The binder covers a largely helical face of a bacterial plasmid stabilization protein, together with a short strand near the protein's N terminus. Phenylalanine, isoleucine and leucine side chains give this surface a hydrophobic patch, and arginine, glutamate and glutamine offer polar partners. The binder is a nanobody (VHH) of 121 residues, numbered sequentially rather than by an antibody scheme. All structures and outcomes described here come from prediction, not measurement.

Target sequence: MRSVEFHPEARDEFISAAQFYESQTAGLGLDFIRTVQHTYERLLEFPATGPPFGRRLRRLLVPKFPYGLLYRVEPERIYIVAVMHLHRRPGYWRLRR

Starting nanobody: QVQLVETGGGLVQPGGSLRLSCTASGFTVRDDTMNWVRQAPGKGLEWLSSILAYSDITLYADSVKGRFTISRDNAKNTLYLQMNSLQPDDTAVYFCAKFESSRSRGGTDYWGQGTQVTVSS

Modelled complex:
Amino acid sequence: MRSVEFHPEARDEFISAAQFYESQTAGLGLDFIRTVQHTYERLLEFPATGPPFGRRLRRLLVPKFPYGLLYRVEPERIYIVAVMHLHRRPGYWRLRR
Amino acid sequence: QVQLVETGGGLVQPGGSLRLSCTASGFTVRDDTMNWVRQAPGKGLEWLSSILAYSDITLYADSVKGRFTISRDNAKNTLYLQMNSLQPDDTAVYFCAKFESSRSRGGTDYWGQGTQVTVSS
């Protein structure tokens, strides 16, 4: 079974979003974390669930929150390139490797 | 049968430290997101920290960032919370919790019974 790994900037995005939601409503950050976990667990079972999103990348939307997991499928891992807020400029992740 | 048992709570003076443990049975702590949550007297649940399933990414609420450290020992199937620089506002019952895997229908979270931490002079 593949592992899940986050690009350092995607990790920062995930942490920042969880902290933001928790600051807005107690327990909402936990809800966000739970929902992201369920989202990438779907990718571990069905890596092609997210439709193509640019070259070699796919995106699966995070339910309830305006976020998507931008990822690529590698032989040994699902690599999360961005925990992407859907209202950010398209392509802001392009320098991430 | 999934069980989570918290230990390590107690009375500590302001500025002190405690290490909480959460021993798990019925699942492997590495394979699920593990969380620490607390409830102060008369208050709602407050998320503190998480360590993600299938990775070692850790997250912290602003209220505890820099003072608390979440970790797990997969060989002992145990989750830890190292709490430093404790203040009276940290007084609460501390729970560990796991998220049910989305591979299981129902998506039920599991909680321990909690351990009391009291920070007082």

In the starting model, the nanobody's CDR2 lays Leu52, Ile57 and Leu59 across a patch that includes the target's Phe6, Phe14 and Ile15. Framework Trp47 and CDR3 Phe99 both meet the target's Leu30 and Ile33, and CDR3 continues along that helix to His38 and Glu41. This design is the first running best, and each mutant is built on and compared with the running best at that point.

## Mutant 1: T33N and D109L

With T33N in CDR1 and D109L in CDR3, the mutant comes out behind in the prediction. The nanobody's Thr33 normally hydrogen-bonds to the target's Gln37, and Asp109 forms a salt bridge with the target's Arg34. Leucine cannot keep that charge pairing, a plausible cost, but the mutant cannot be placed reliably and either mutation could be responsible.

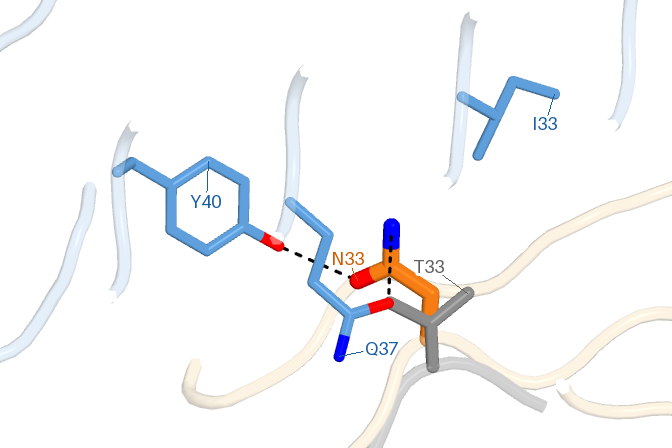
T33N is shown with the old side chain in gray, the new one in orange, and the target's Ile33, Gln37 and Tyr40 in blue. Dashes in these pictures mark polar contacts in a single prediction; the discussion ignores those that don't recur across predictions.

## Mutant 2: L52S and S55T

Two CDR2 mutations, L52S and S55T, leave the design behind in the prediction. In the running best, Leu52 lies against the target's Phe6, Phe14 and Tyr40, while Ser55 only grazes its Val4. A small polar serine probably suits those aromatic rings poorly, though the mutant yields no dependable arrangement in which to check this.

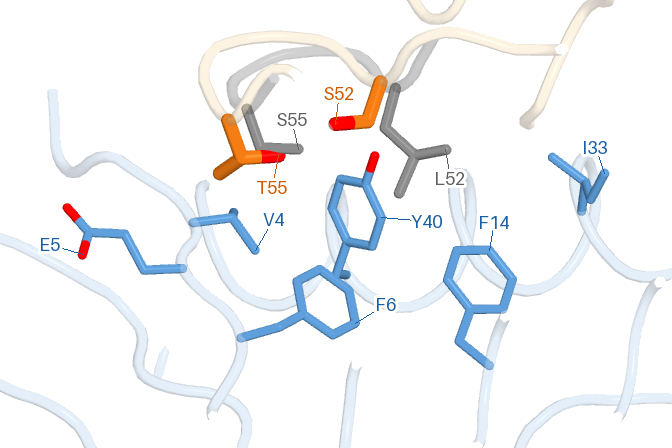
L52S and S55T appear near the target's Val4, Phe6, Phe14 and Tyr40, with the mutant laid onto the earlier design's pose.

## Mutant 3: S102A

S102A in CDR3 comes out about level with the running best and is not kept. The nanobody's Ser102 hydrogen-bonds to the target's Glu41 through both side chain and backbone. Alanine retains the backbone bond and rests against the target's His38 and Glu41, although some packing elsewhere is lost. The hydroxyl therefore seems dispensable.

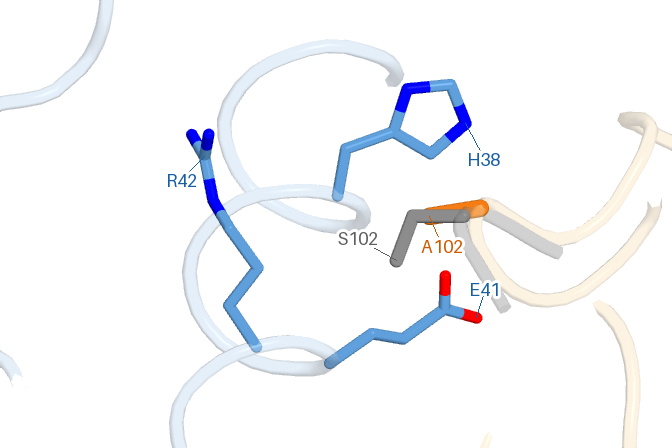
S102A is drawn beside the target's His38, Glu41 and Arg42.

## Mutant 4: L52F and Y54M

Combining L52F and Y54M in CDR2 puts the mutant behind in the prediction. Leu52 sits among target aromatics, and Tyr54 contacts the target's Met1, Glu41 and Leu44. Phenylalanine may be too bulky for the leucine's place, or methionine may be a poor substitute for the ring. The modelled complex is too uncertain to distinguish these explanations.

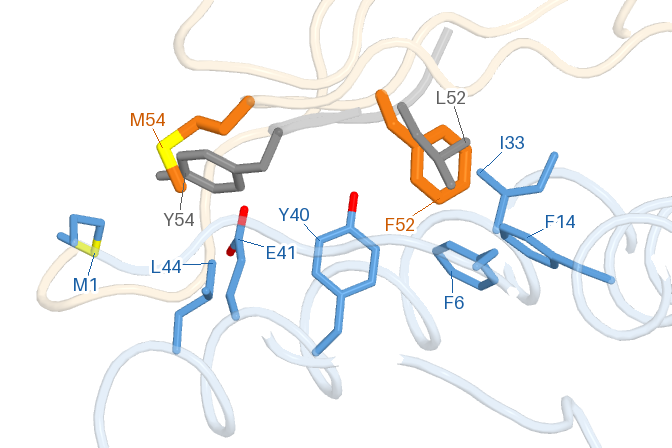
L52F and Y54M are shown with the target's Met1, Phe6, Phe14, Tyr40 and Leu44.

## Mutant 5: Y54H

For Y54H in CDR2, the prediction is roughly a tie, so the starting design remains the running best. The smaller histidine keeps contact with the target's Leu44 but not Met1 or Glu41, and the nanobody's Arg103 also leaves Met1. These particular contacts appear to contribute little in this background.

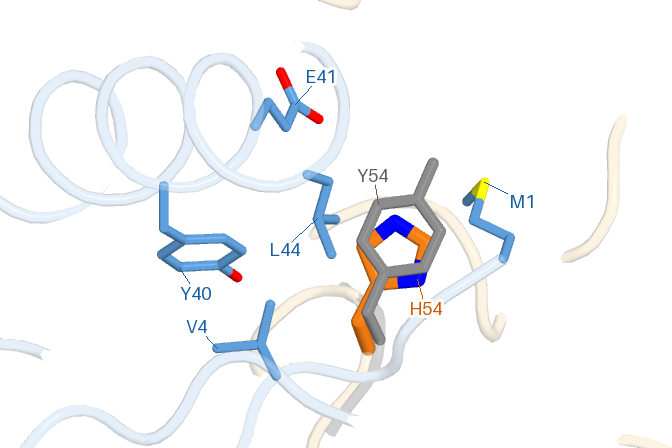
Y54H is seen with the target's Met1, Tyr40, Glu41 and Leu44.

## Mutant 6: I57L and R103L

The mutant carrying I57L in CDR2 and R103L in CDR3 comes out ahead in the prediction and becomes the running best. Leu57 keeps isoleucine's contacts with the target's Phe6 and Arg11 and adds Phe14, perhaps because it branches farther from the backbone. Where Arg103 touches only the target's Met1, Leu103 also meets Glu41 and Glu45, whose methylene groups can support nonpolar packing. Both mutations extend the contacts, and neither can be credited alone.

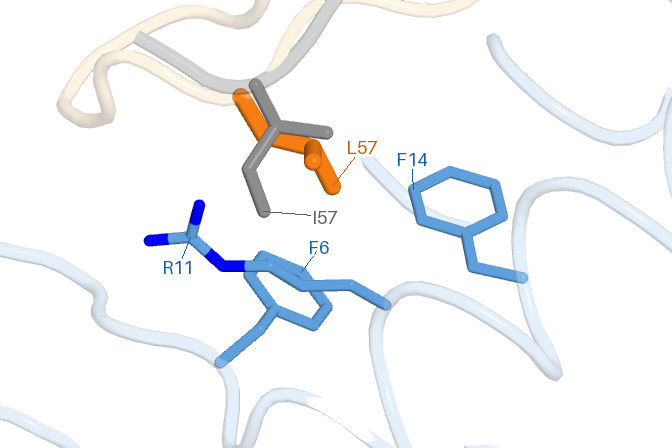
I57L is shown against the target's Phe6, Arg11 and Phe14.

## Mutant 7: S55Y and E100Y

S55Y in CDR2 and E100Y in CDR3 together fall behind the new running best in the prediction. Tyr55 spreads over the target's Val4, Glu5 and Phe6 and hydrogen-bonds to Arg11. Tyr100 keeps a backbone bond to the target's His38 and also makes one to Gln37. However, the hydrogen bonds from the nanobody's Ser55 and Tyr54 to the target's Val4 backbone disappear, as does Leu57's contact with Phe6. The added bulk may disturb an attachment to the strand that is worth more than the new contacts.

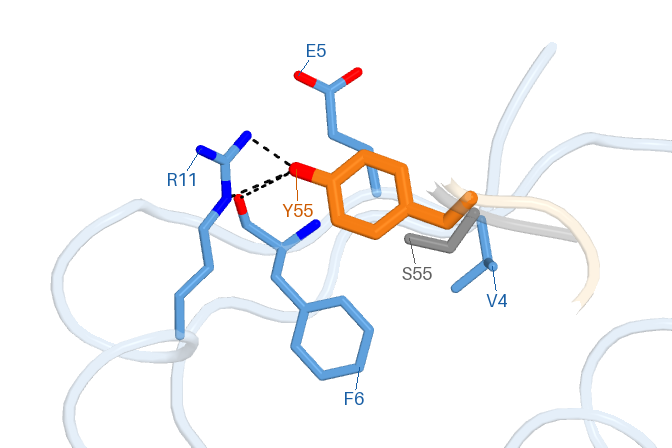
S55Y is drawn alongside the target's Val4, Glu5, Phe6 and Arg11.

## Mutant 8: E100P and L103R

When CDR3 receives E100P and the reversion L103R, the design comes out behind. Pro100 still bonds through its backbone to the target's His38, and to Gln37 as well. Arg103, however, finds no stable partner, giving up leucine's contacts with the target's Met1, Glu41 and Glu45, and the nanobody's Ser101 loses its bond to Glu41. This fits a useful role for Leu103, although proline could also constrain the loop unfavorably.

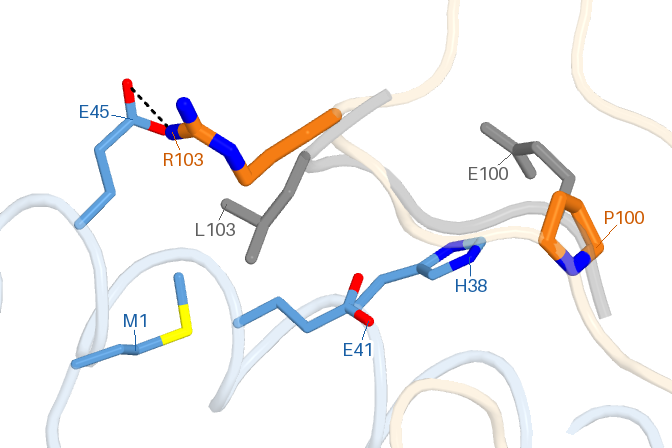
E100P and L103R appear with the target's Met1, His38, Glu41 and Glu45.

## Mutant 9: S55G and L59T

The CDR2 pair S55G and L59T lands far behind in the prediction. Glycine removes the hydroxyl that bonds to the target's Val4 backbone, while threonine is shorter and more polar than the leucine that spans the target's Phe14, Ile15 and Ile33. Two footholds may be weakened at once, but no trustworthy placement of the mutant emerges to confirm it.

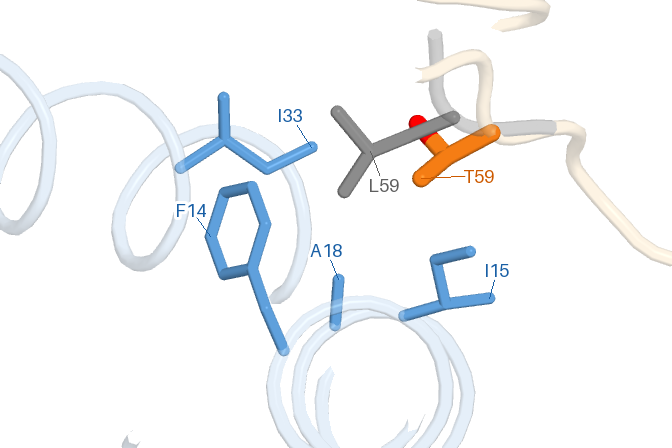
L59T is shown among the target's Phe14, Ile15, Ala18 and Ile33.

## Mutant 10: T33S and E100D

T33S in CDR1 and E100D in CDR3 give a mutant that comes out behind the running best. Ser33 preserves the hydrogen bond to the target's Gln37, but Asp100 loses the backbone bond to the target's His38 and merely brushes Arg34. The nanobody's Phe99 also parts from the target's Ile33. Although both mutations are chemically conservative, they may shift how CDR3 lies on the helix.

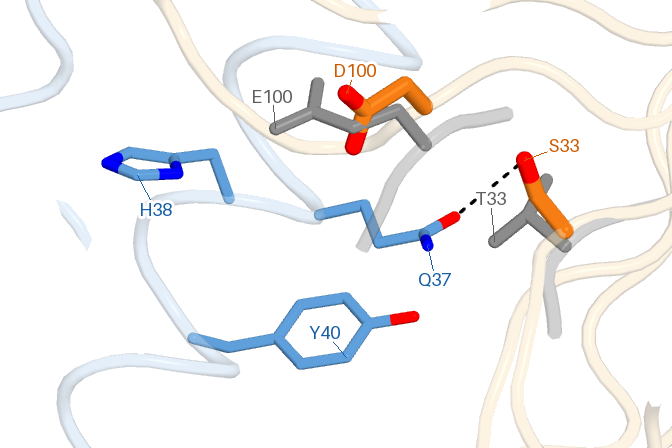
T33S and E100D are drawn with the target's Gln37, His38 and Tyr40.

## Mutant 11: L57M and S102A

L57M in CDR2 and S102A in CDR3 move the design ahead in the prediction, and both are carried forward. Met57 retains contact with the target's Phe6, Arg11 and Phe14 and reaches Ile15 too, as a longer, flexible side chain can. Ala102 gives up serine's side-chain bond to the target's Glu41 but keeps the backbone bond. Since S102A alone is about neutral in the starting design, methionine is the likelier source of the gain, though it is not tested separately.

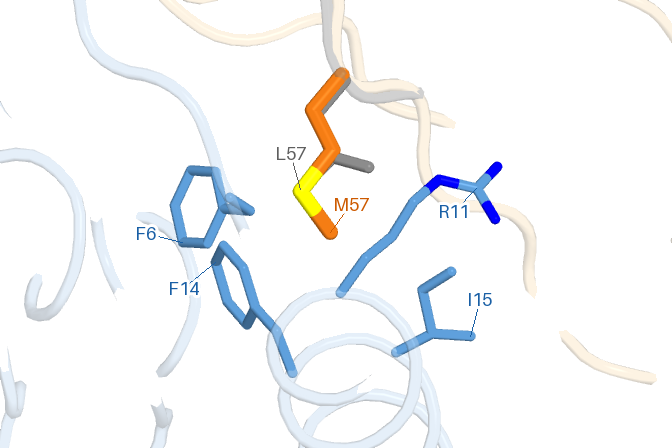
L57M is seen beside the target's Phe6, Arg11, Phe14 and Ile15.

## Mutant 12: S55T

On its own, S55T in CDR2 comes out ahead and gives the next running best. Threonine keeps serine's hydrogen bond to the target's Val4 backbone and, with its extra methyl group, packs against Val4 and Phe6. Elsewhere, the nanobody's Asp56 gains a salt bridge to the target's Arg11 and framework Leu45 gains a backbone bond to its Gly27, although Leu52 loses contact with Phe6. Modest added bulk seems to help when the bond to the strand survives. The result also points to L52S as the likelier liability in mutant 2.

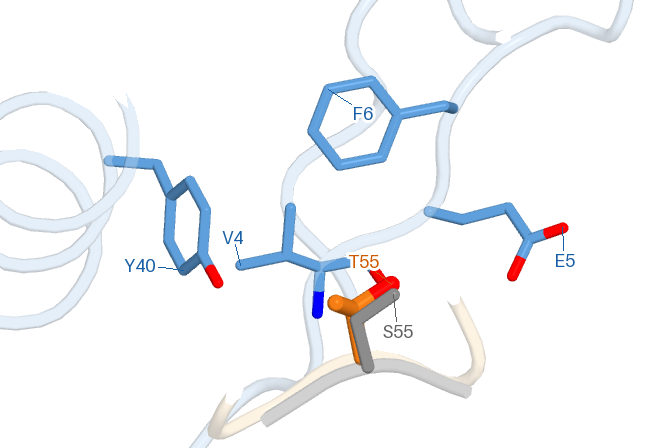
S55T is shown next to the target's Val4, Glu5, Phe6 and Tyr40.

## Mutant 13: T33L and L59W

With T33L in CDR1 and L59W in CDR2, the prediction places the mutant behind. The nanobody's Leu33 touches the target's Ile33 and Arg34 but cannot make threonine's hydrogen bond to Gln37. Trp59 keeps the target's Ile33, yet exchanges Phe14 and Ile15 for the polar Gln19 and Glu22. The lost bond, the lost hydrophobic packing, or both could explain the result.

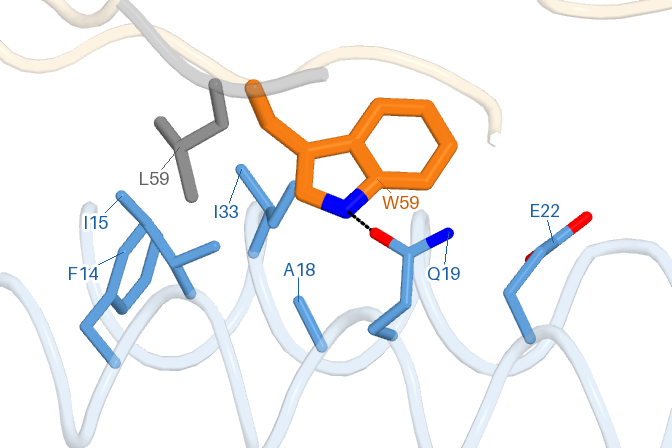
L59W appears with the target's Phe14, Ile15, Gln19, Glu22 and Ile33.

## Mutant 14: L59F

The single CDR2 mutation L59F comes out behind in the prediction. Phenylalanine keeps leucine's contacts with the target's Phe14, Ile15 and Ile33 and adds Ala18. Farther away, however, the nanobody's Asn35 leaves the target's Leu30, and Leu45 loses its backbone bond to the target's Gly27. The larger ring may alter how the whole nanobody sits, so that a local gain carries a wider cost.

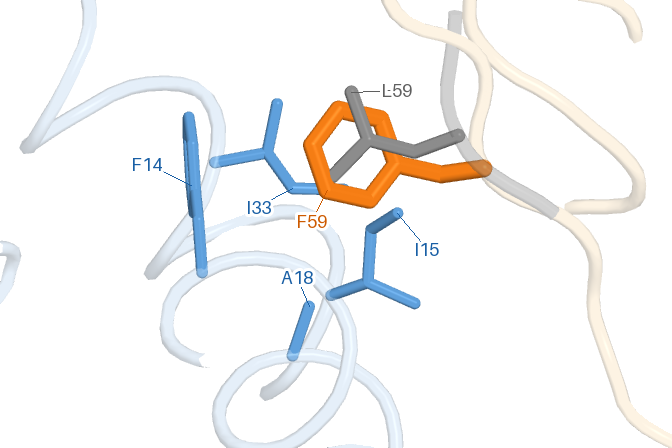
L59F is drawn among the target's Phe14, Ile15, Ala18 and Ile33.

## Mutant 15: F99Y and L103P

F99Y and L103P, both in CDR3, leave the mutant far behind in the prediction. Tyr99 stays on the target's Leu30 and Arg34 but loses Ile33, and Pro103 sustains none of leucine's contacts with the target's Met1, Glu41 and Glu45. A hydroxyl may fit poorly in the hydrophobic site, and proline may distort the loop, but their effects cannot be separated.

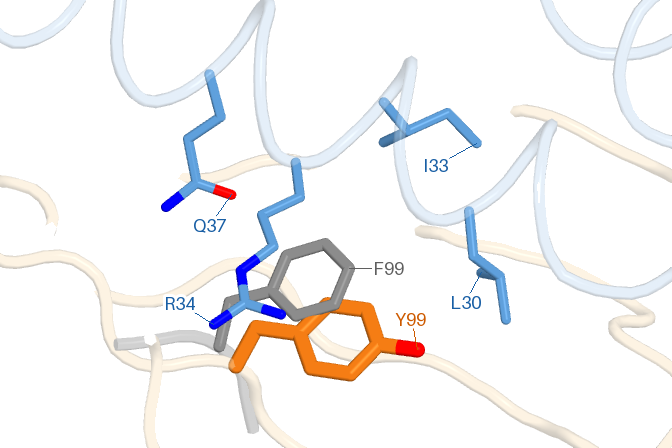
F99Y is shown with the target's Leu30, Ile33, Arg34 and Gln37.

## Mutant 16: S101R and A102H

The CDR3 mutant with S101R and A102H comes out far behind the running best. Arg101 replaces serine's hydrogen bond to the target's Glu41 with a salt bridge, but His102 loses alanine's packing on the target's His38 and Glu41, along with the backbone bond. The nanobody's Thr33 and Asp56 also lose their polar links to the target's Gln37 and Arg11, respectively. The larger side chains probably crowd a stretch that lies close to the helix, at a cost the new charge pair does not repay.

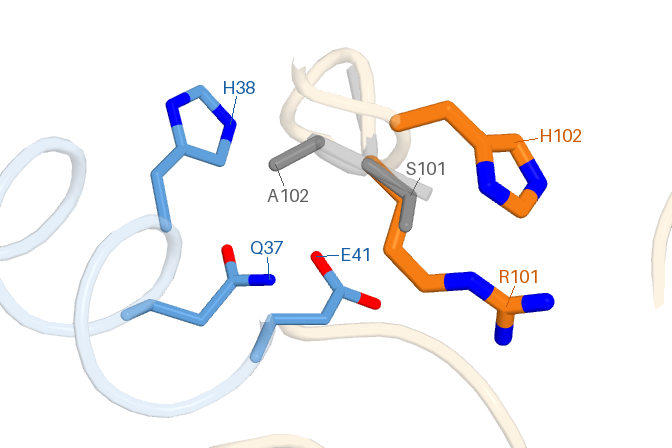
S101R and A102H are seen near the target's Gln37, His38 and Glu41.

## The overall best design and what the target wants

Mutant 12 is the overall best. It differs from the start by S55T, I57M, S102A and R103L, comes out far ahead of it in the prediction, and has a confidently modelled interface.

Final nanobody: QVQLVETGGGLVQPGGSLRLSCTASGFTVRDDTMNWVRQAPGKGLEWLSSILAYTDMTLYADSVKGRFTISRDNAKNTLYLQMNSLQPDDTAVYFCAKFESALSRGGTDYWGQGTQVTVSS

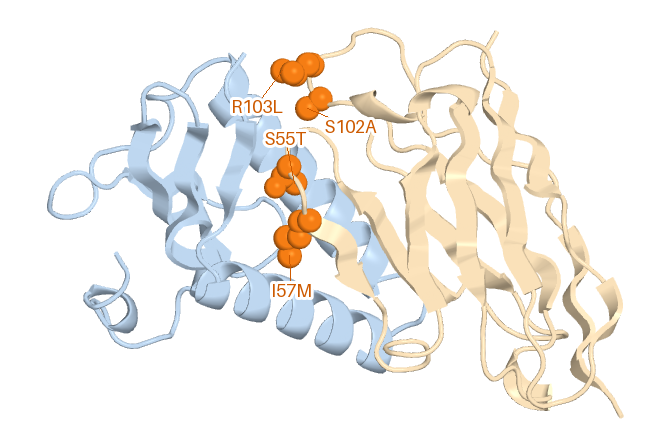
The whole final complex is shown with the target in pale blue, the binder in pale orange, and the side chains that differ from the start as orange spheres.

The predictions favor aliphatic CDR2 side chains over the target's hydrophobic patch around Phe14: leucine at nanobody positions 52 and 59, and methionine at 57. At position 55 they favor threonine, which both hydrogen-bonds to the target's strand and packs against it. Position 54 tolerates histidine in place of tyrosine in the starting design.

Along the helix, the favored design covers the target's Leu30 and Ile33 with Trp47 and Phe99, and keeps Thr33 and Asp109 as polar partners for the target's Gln37 and Arg34. Its CDR3 has small residues at 101 and 102, backbone bonds to the target's His38 and Glu41, and leucine at 103. These preferences are less certain, since Trp47 is never varied and most of the others change only in pairs.

The predictions argue against an aromatic ring at nanobody position 59. From paired mutations, they also suggest avoiding small polar residues at 52 and 59, glycine or tyrosine at 55, bulk at 101 and 102, and proline at 100 or 103. They favor added hydrophobic contact that leaves the hydrogen bonds to the target's backbone in place.